Fitting a nanobody to a BrnT-like toxin

An arginine on a loop of the BrnT-like toxin stands out in an otherwise largely nonpolar site, made of that loop, neighboring strands and a leucine-rich helical stretch. All structures and effects described here are computed predictions, not measurements.

The target sequence: MRIETTTSARDHGINDAEIRIVVSYPALQVPIAARRAGAAPVLFIGPAGANEPYIEVIADLADASVAVVFHAMMLRRQLVASLGLTALLPKNIYGPQRPQRK

The starting nanobody: EVQLVESGGGVVQPGGSLRLSCAASGFTISDYVLYWYRQAAGIERELIASIFTNGRTMYVDSVKGRFTISRDNSENTMYLQMNSLRAEDTGLYYCAAQNAAGGGGYFSLDNIYWGQGTLVTVSS

Co-folded model of the target and the binder:
């Protein structure tokens, strides 16, 4: 499965290599509600390297041949709480948000 | 009024099976992503199974191959078939629903509706 990124996926300072690692080796994946018919968004949560803070990545998997990544940023506590994922994730996984890219 | 009501919990021996139901009222489940969570004593609630509006399913590793989530839109009900039950499956099982419709952007993480839970006890 190919991984393709949109411009919006880069807005929060997560680079394409980090996105690829998190989508390929996630600690957790969760389907989430799509706002568009035919979309199949999945949340991927995990670090891009050992002992690094966790990243949240969202990709549309409607096409089985490609993951289209449209969102990536440092993992938010509110996202984890909203989806009831706290017990599925390690402690001390959060880091500061990165500067937005232009 | 939106409600989710779980049923089908009970006491079962290891290796046994149970089928949980989650009946929805006040909304139609067809446009919702549906989830099963469980909560063991002393632990926070954990996600175990999900089903998309298009019927695609996802499971955590600890239940893959043993549990099956399904939906019946005509009955406005979601199910969890639990086979090969183990002592560590003991806990309070919750259904949850998330609305897919509305707004701008790609997704919404607001408005998750929760059931009250049904108890499953697996004891030897």
């Amino acid at each position: 499965m190919r991984i393709e990124t949109t411009t919006s996926a880069r807005d929060h300072g997560i680079n394409d290599a980090e996105i690829r690692i998190v989508v390929s080796y996630p600690a957790l994946q969760v389907p989430i509600a799509a706002r568009r018919a035919g979309a199949a968004p999945v949340l991927f949560i995990g670090p891009a390297g050992a002992n690094e803070p966790y990243i949240e990545v969202i990709a549309d998997l409607a096409d089985a041949s490609v993951a289209v990544v449209f969102h990536a940023m440092m993992l938010r506590r509110q996202l984890v709480a909203s989806l009831g994922l706290t017990a599925l994730l390690p402690k001390n996984i959060y880091g500061p948000q990165r500067p937005q890219r232009k | 009024e939106v409600q989710l009501v779980e049923s089908g919990g009970g006491v079962v021996q290891p290796g046994g099976s149970l089928r949980l139901s989650c009946a929805a009222s006040g909304f139609t489940i067809s446009d919702y992503v549906l989830y099963w969570y469980r909560q063991a004593a002393g632990i926070e609630r954990e996600l175990i199974a999900s089903i998309f509006t298009n019927g695609r399913t996802m499971y955590v590793d600890s239940v893959k191959g043993r549990f099956t989530i399904s939906r019946d839109n005509s009955e406005n009900t979601m199910y969890l078939q639990m086979n090969s039950l183990r002592a560590e499956d003991t806990g309070l099982y919750y259904c949850a629903a998330q609305n897919a419709a509305g707004g701008g952007g790609y997704f919404s993480l607001d408005n998750i509706y929760w059931g009250q839970g049904t108890l499953v006890t697996v004891s030897s």

Numbering runs sequentially along each chain, not by an antibody scheme. The binder's framework covers target residues Leu83 to Leu88, its CDR1 and CDR2 loops gather around target Pro31, and CDR3 reaches the target's arginine, Arg35. Each mutant is made from the best design so far, the incumbent, and compared with it.

Can you tell me if F52V with Y106E compromises binding? No, predicted binding is about the same, and the incumbent stays. In CDR2, valine keeps Phe52's contact with target Pro31 but no longer reaches Ala40 or Val42. In CDR3, glutamate still lies against target Phe70, although Tyr106's backbone hydrogen bond to target Arg35 disappears. Neither aromatic ring seems essential in this setting.

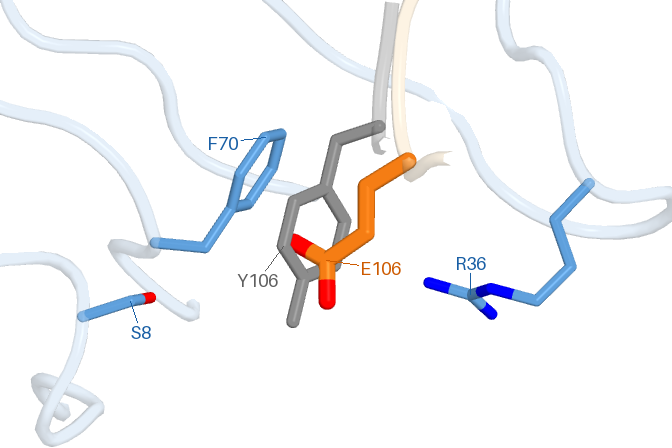
Y106E near target Ser8, Arg36 and Phe70, with the old side chain gray, the new one orange and target residues blue. Dashes in these pictures mark polar contacts in a single prediction; only those that persist from model to model count as bonds in the text.

Suppose G103Q and S108R are introduced: what happens to binding? Probably little, by the prediction, and neither is kept. These CDR3 positions are peripheral: residue 103 only grazes target Arg35 either way, and the binder's new Arg108 finds no steady partner. Nearby binder residues Tyr106 and Phe107 lose some contacts at no evident cost.

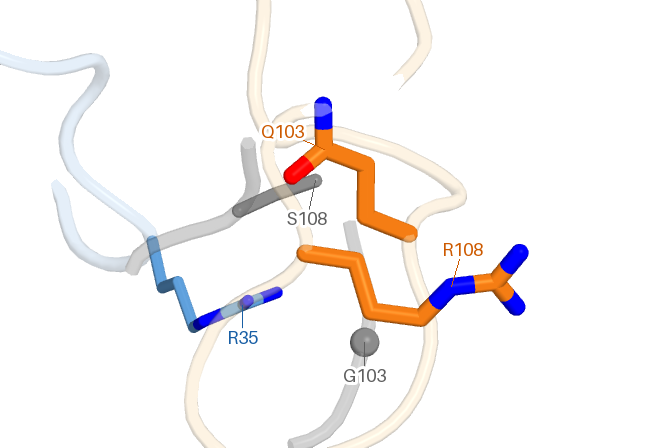
G103Q and S108R near target Arg35, with the old binder overlaid on the new pose.

If the incumbent acquires Y35L, which way does binding move? Downward, in the prediction, so the tyrosine stays. Binder Tyr35, in CDR1, hydrogen-bonds to the backbone of target Pro31, which a leucine side chain cannot do. Losing that bond is a plausible cause, though the mutant yields no reliable pose to inspect.

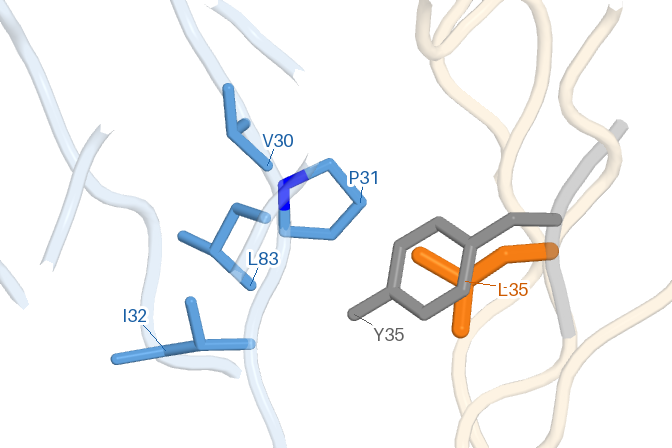
Y35L with target Val30, Pro31, Ile32 and Leu83.

I need a binder at least as good as the incumbent; does N99G clear that bar? Yes, it is predicted to surpass it, and becomes the incumbent. This CDR3 position only brushes target Ala33 before and after, so contacts do not explain the gain. Glycine may let the loop adopt a more suitable backbone shape.

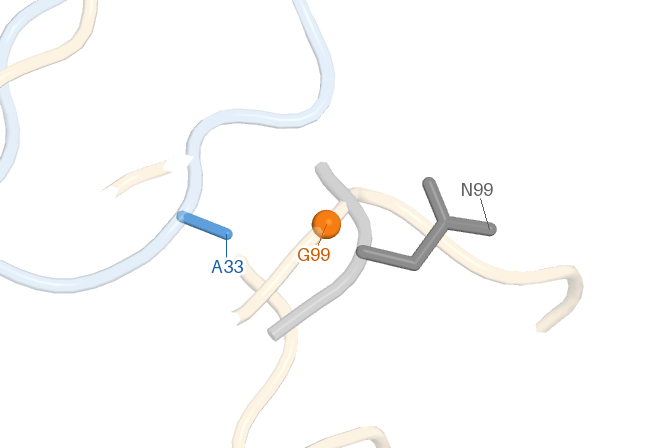
N99G beside target Ala33.

So if I introduce I112L, does binding go down? No, modelled binding holds steady, and the change is not adopted. Both isomers rest against target Leu83 from the end of CDR3, suggesting that this nonpolar contact is indifferent to where the side chain branches.

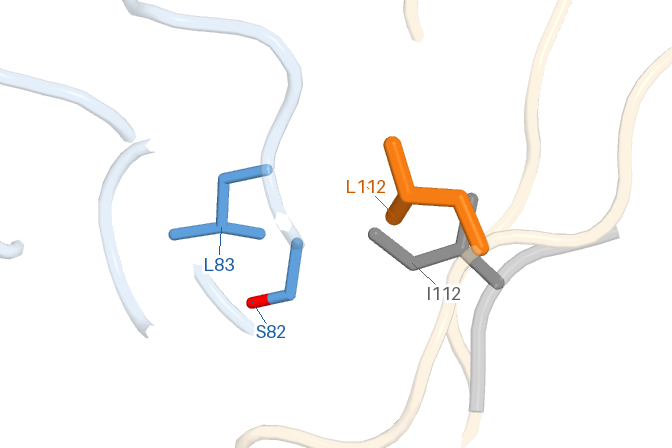
I112L beside target Ser82 and Leu83.

Is the interaction likely to be reinforced by F107N? No, it is expected to stay much as it is, and the incumbent stands. Binder Phe107 sits against target Ile32, Ile58 and His71, whereas asparagine trades these contacts for a hydrogen bond from its backbone to target Arg76. Binder Tyr106 meanwhile picks up target Ile32 and its own backbone bond to Arg76, which may offset the lost ring.

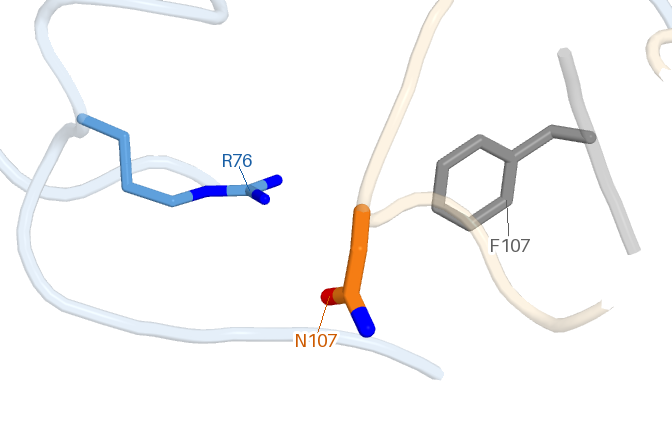
F107N near target Arg76, with the old binder overlaid on the new pose.

Do S50R and L109T together compromise binding? Yes, predicted binding is severely compromised, and both are dropped. Binder Ser50, in CDR2, lies against target Pro31, where arginine may be too bulky. Binder Leu109, in CDR3, meets target Leu79 and Leu83, which the shorter, more polar threonine may cover poorly. With no dependable pose and no separate tests, either could be responsible.

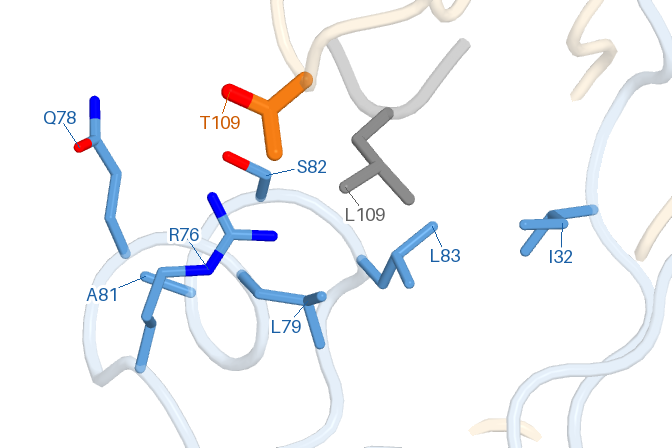
L109T laid onto the earlier design's pose, near target Ile32, Leu79, Ser82 and Leu83.

Suppose the binder receives Q98L and I112L: what happens to binding? It is predicted to improve, and both carry forward. In CDR3, Gln98 hydrogen-bonds to the backbone of target Ala33; leucine gives up that bond but contacts both Ile32 and Ala33. Binder Leu112 now only skims target Ser82. Since I112L alone is neutral, Leu98 is the likelier source of the gain, perhaps by covering more nonpolar surface.

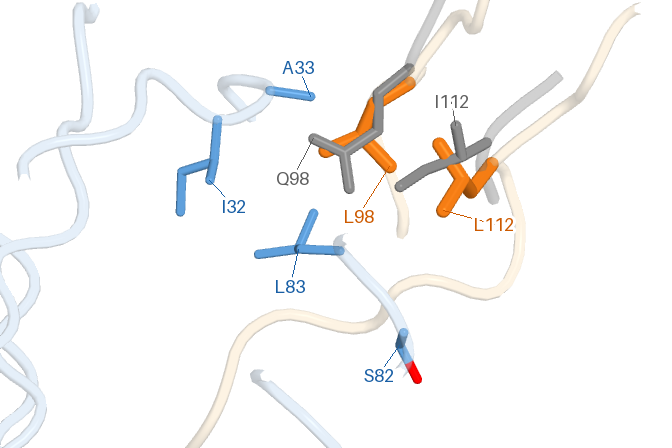
Q98L and I112L with target Ile32, Ala33, Ser82 and Leu83.

If the incumbent acquires A100F, A101D and L109Q, where does binding go? Sharply downward, as computed, so none is kept. Binder Phe100 makes fuller contact with target Ala34 and Arg35 than alanine does, while Asp101 forms no steady pairing with that arginine despite its opposite charge. Binder Gln109 loses the leucine's hold on target Leu83. A polar residue at 109 again accompanies a large loss, though never in isolation.

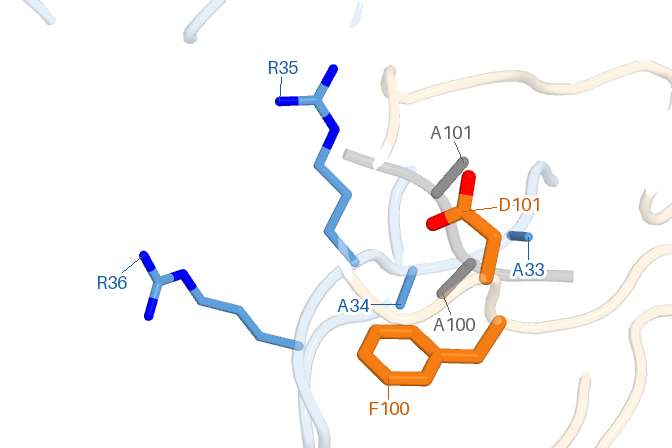
A100F and A101D near target Ala33, Ala34, Arg35 and Arg36.

Does a mutant with F52A, F107N and D110M at least match the incumbent? Yes, it far surpasses it in the prediction and takes its place. In CDR3, Asp110 has no steady partner, but methionine settles against target Ile32 and Leu83 while its backbone bonds to Ser82. Binder Asn107 exchanges the ring's nonpolar contacts for hydrogen bonds to target His71 and Arg76, and binder Tyr106 gains bonds to the backbone of target Ala33 and Arg35. Binder Ala52 retains only a light touch on target Pro31. F107N alone is neutral on an earlier incumbent, so methionine bridging loop and helix is an attractive explanation, but no mutant isolates it.

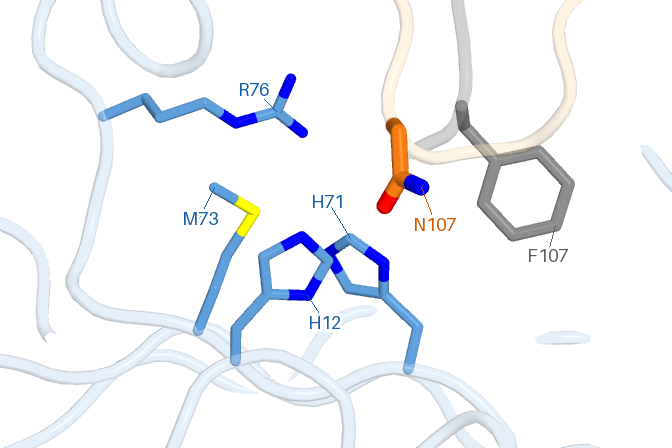
F107N with target His12, His71, Met73 and Arg76, the old binder overlaid on the new pose.

If I now introduce G105F and L112S, does binding go down? Yes, modelled binding drops steeply, and the incumbent stays. Binder Phe105 leans on target Ala33 and Arg35 but lacks the glycine's backbone bond to Arg35, and binder Tyr106 loses its bonds to that loop. Binder Ser112 gives up target Leu83. Crowding at the loop, lost nonpolar cover at the helix, or both may be to blame.

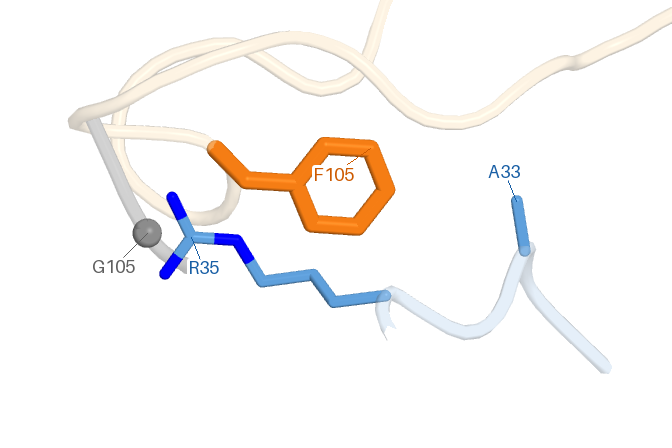
G105F beside target Ala33 and Arg35.

Is the interaction likely to be reinforced by T53S, A101P, G105S and S108D? Yes, reinforcement is predicted, and all four carry forward. Binder Pro101 rests against target Arg35, where alanine makes no steady contact, and binder Ala100 joins it. Binder Ser105 loses the glycine's bond to that arginine, residue 53 stays off the interface, and residue 108 still just grazes target Arg76. Proline may stiffen CDR3 in a useful shape, though its share cannot be separated.

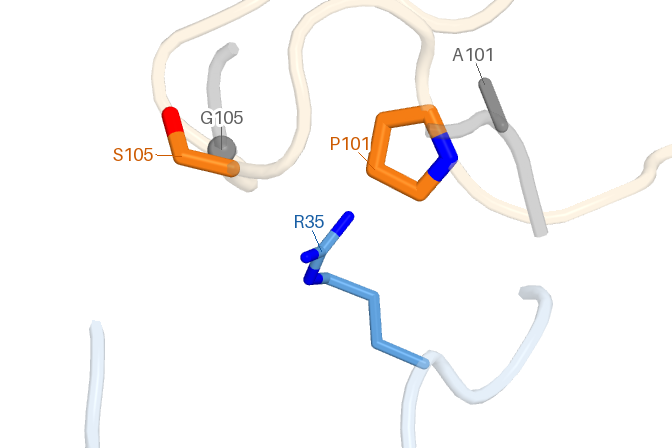
A101P and G105S near target Arg35, with the old binder overlaid on the new pose.

Can you tell me if G55N, L98Q, P101G and G103R compromise binding? Yes, heavily, according to the prediction, and none is retained. Binder Gln98 regains its bond to the backbone of target Ala33 but loses Ile32 and Leu83. Binder Gly101 and Ala100 loosen from target Arg35, while residues 55 and 103 have no steady contact before or after. This fits a role for Leu98 and Pro101 without proving either.

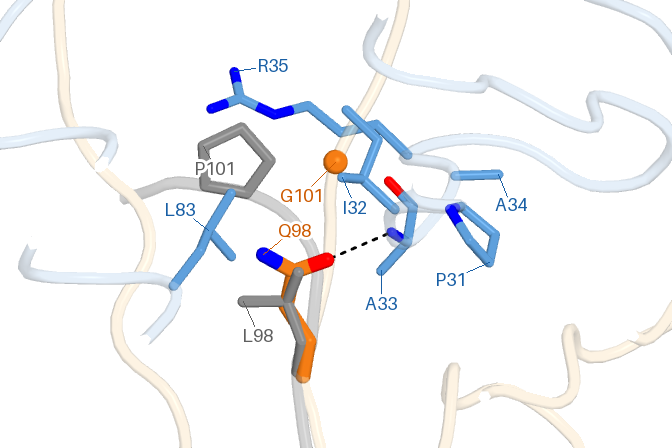
L98Q and P101G with target Ile32, Ala33, Arg35 and Leu83.

Suppose M58D, A100V and M110Q are introduced: what happens to binding? It is expected to weaken, so the incumbent stands. In CDR2, Met58 spreads over target Gln29, Val30, Pro31 and Val42, whereas aspartate only hydrogen-bonds to Gln29. Binder Gln110 swaps target Ile32 and Leu83 for a bond to the backbone of Ala33, and binder Val100 meets target Arg35 only lightly. The new hydrogen bonds apparently do not repay the lost nonpolar contact.

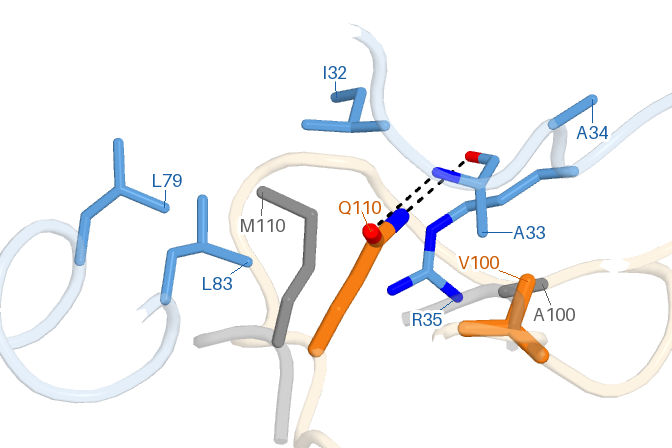
M110Q and A100V with target Ile32, Ala33, Arg35 and Leu83.

If the incumbent acquires Y106M, which way does binding move? Far downward, as modelled, so tyrosine stays. Binder Tyr106 now nestles among target Ile32, Arg35, Ile58 and Phe70 and bonds to the backbone of Ala33 and Arg35. Methionine, with neither ring nor hydroxyl, keeps only Ile58. The first mutant tolerates glutamate here, so the tyrosine probably becomes important only once it takes over the surface that binder Phe107 vacates.

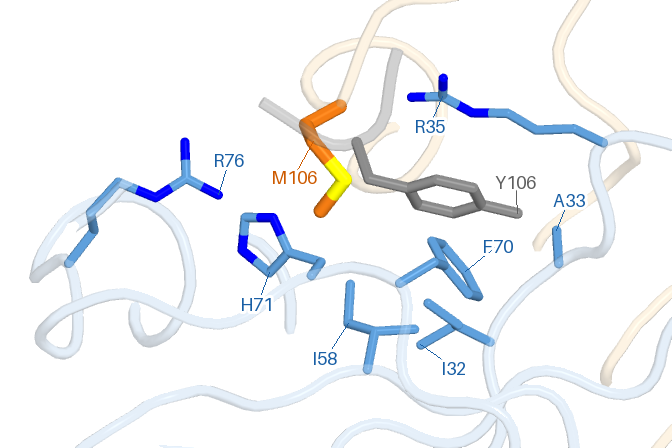
Y106M among target Ile32, Ala33, Arg35, Ile58 and Phe70.

With the incumbent as the bar, does a mutant with R56L, S105I, N107T and L112Y clear it? No, it is predicted to fall far short and is set aside. Binder positions 56 and 105 touch the target only lightly before and after. Binder Thr107 still bonds to target Arg76 and adds Leu79, and binder Tyr112 keeps target Leu83. These contacts explain little, but the larger side chains may unsettle the fit elsewhere: binder Leu47, Leu98 and Ala100 lose target Leu88, Leu83 and Arg35, respectively.

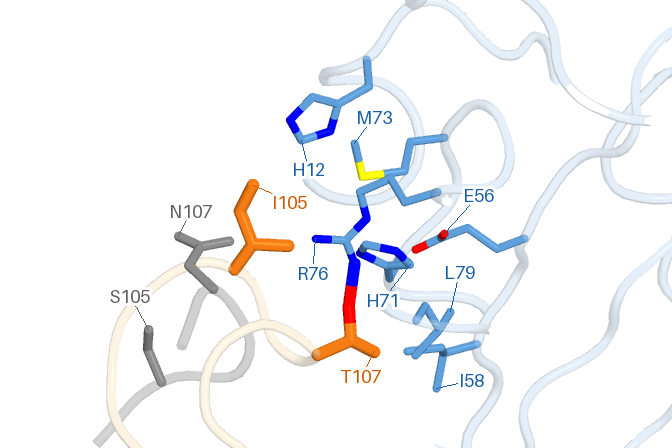
N107T and S105I near target His12, His71, Arg76 and Leu79, with the old binder overlaid on the new pose.

The best design overall carries F52A, T53S, Q98L, N99G, A101P, G105S, F107N, S108D, D110M and I112L. It is predicted to be far better than the start, and its interface is modelled with confidence.

Its sequence: EVQLVESGGGVVQPGGSLRLSCAASGFTISDYVLYWYRQAAGIERELIASIASNGRTMYVDSVKGRFTISRDNSENTMYLQMNSLRAEDTGLYYCAALGAPGGGSYNDLMNLYWGQGTLVTVSS

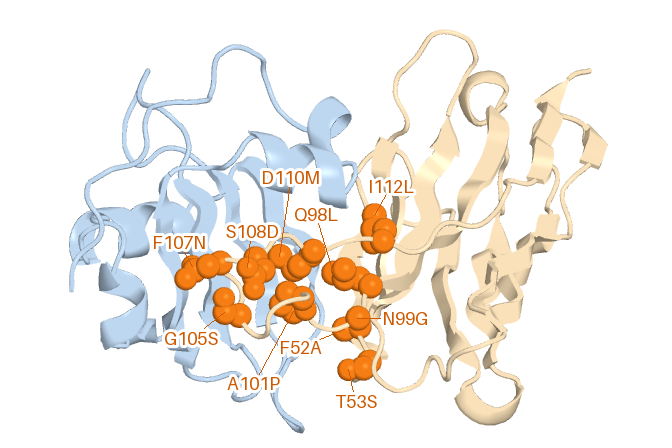
The whole final complex, with the target pale blue, the binder pale orange and side chains that differ from the start as orange spheres.

The predictions favor a binder that covers target Ile32 and Leu83 with aliphatic side chains, here Leu98 and Met110, supported by leucine or isoleucine at 112. Binder Leu109 extends this cover to target Leu79, and Met58 covers the strand around target Pro31. The framework contacts of binder Tyr37 and Leu47 persist but are untested.

Around target Arg35, the predictions favor compact binder residues, with Gly99 supported alone and Ala100, Pro101 and Ser105 only in combinations. They also favor binder tyrosines that hydrogen-bond to the target's backbone: Tyr35, and Tyr106 once it sits beside Asn107. They argue against replacing those tyrosines and, less certainly because the changes come in groups, against polar residues at 58, 98, 109, 110 or 112 and bulky ones at 50 or 105.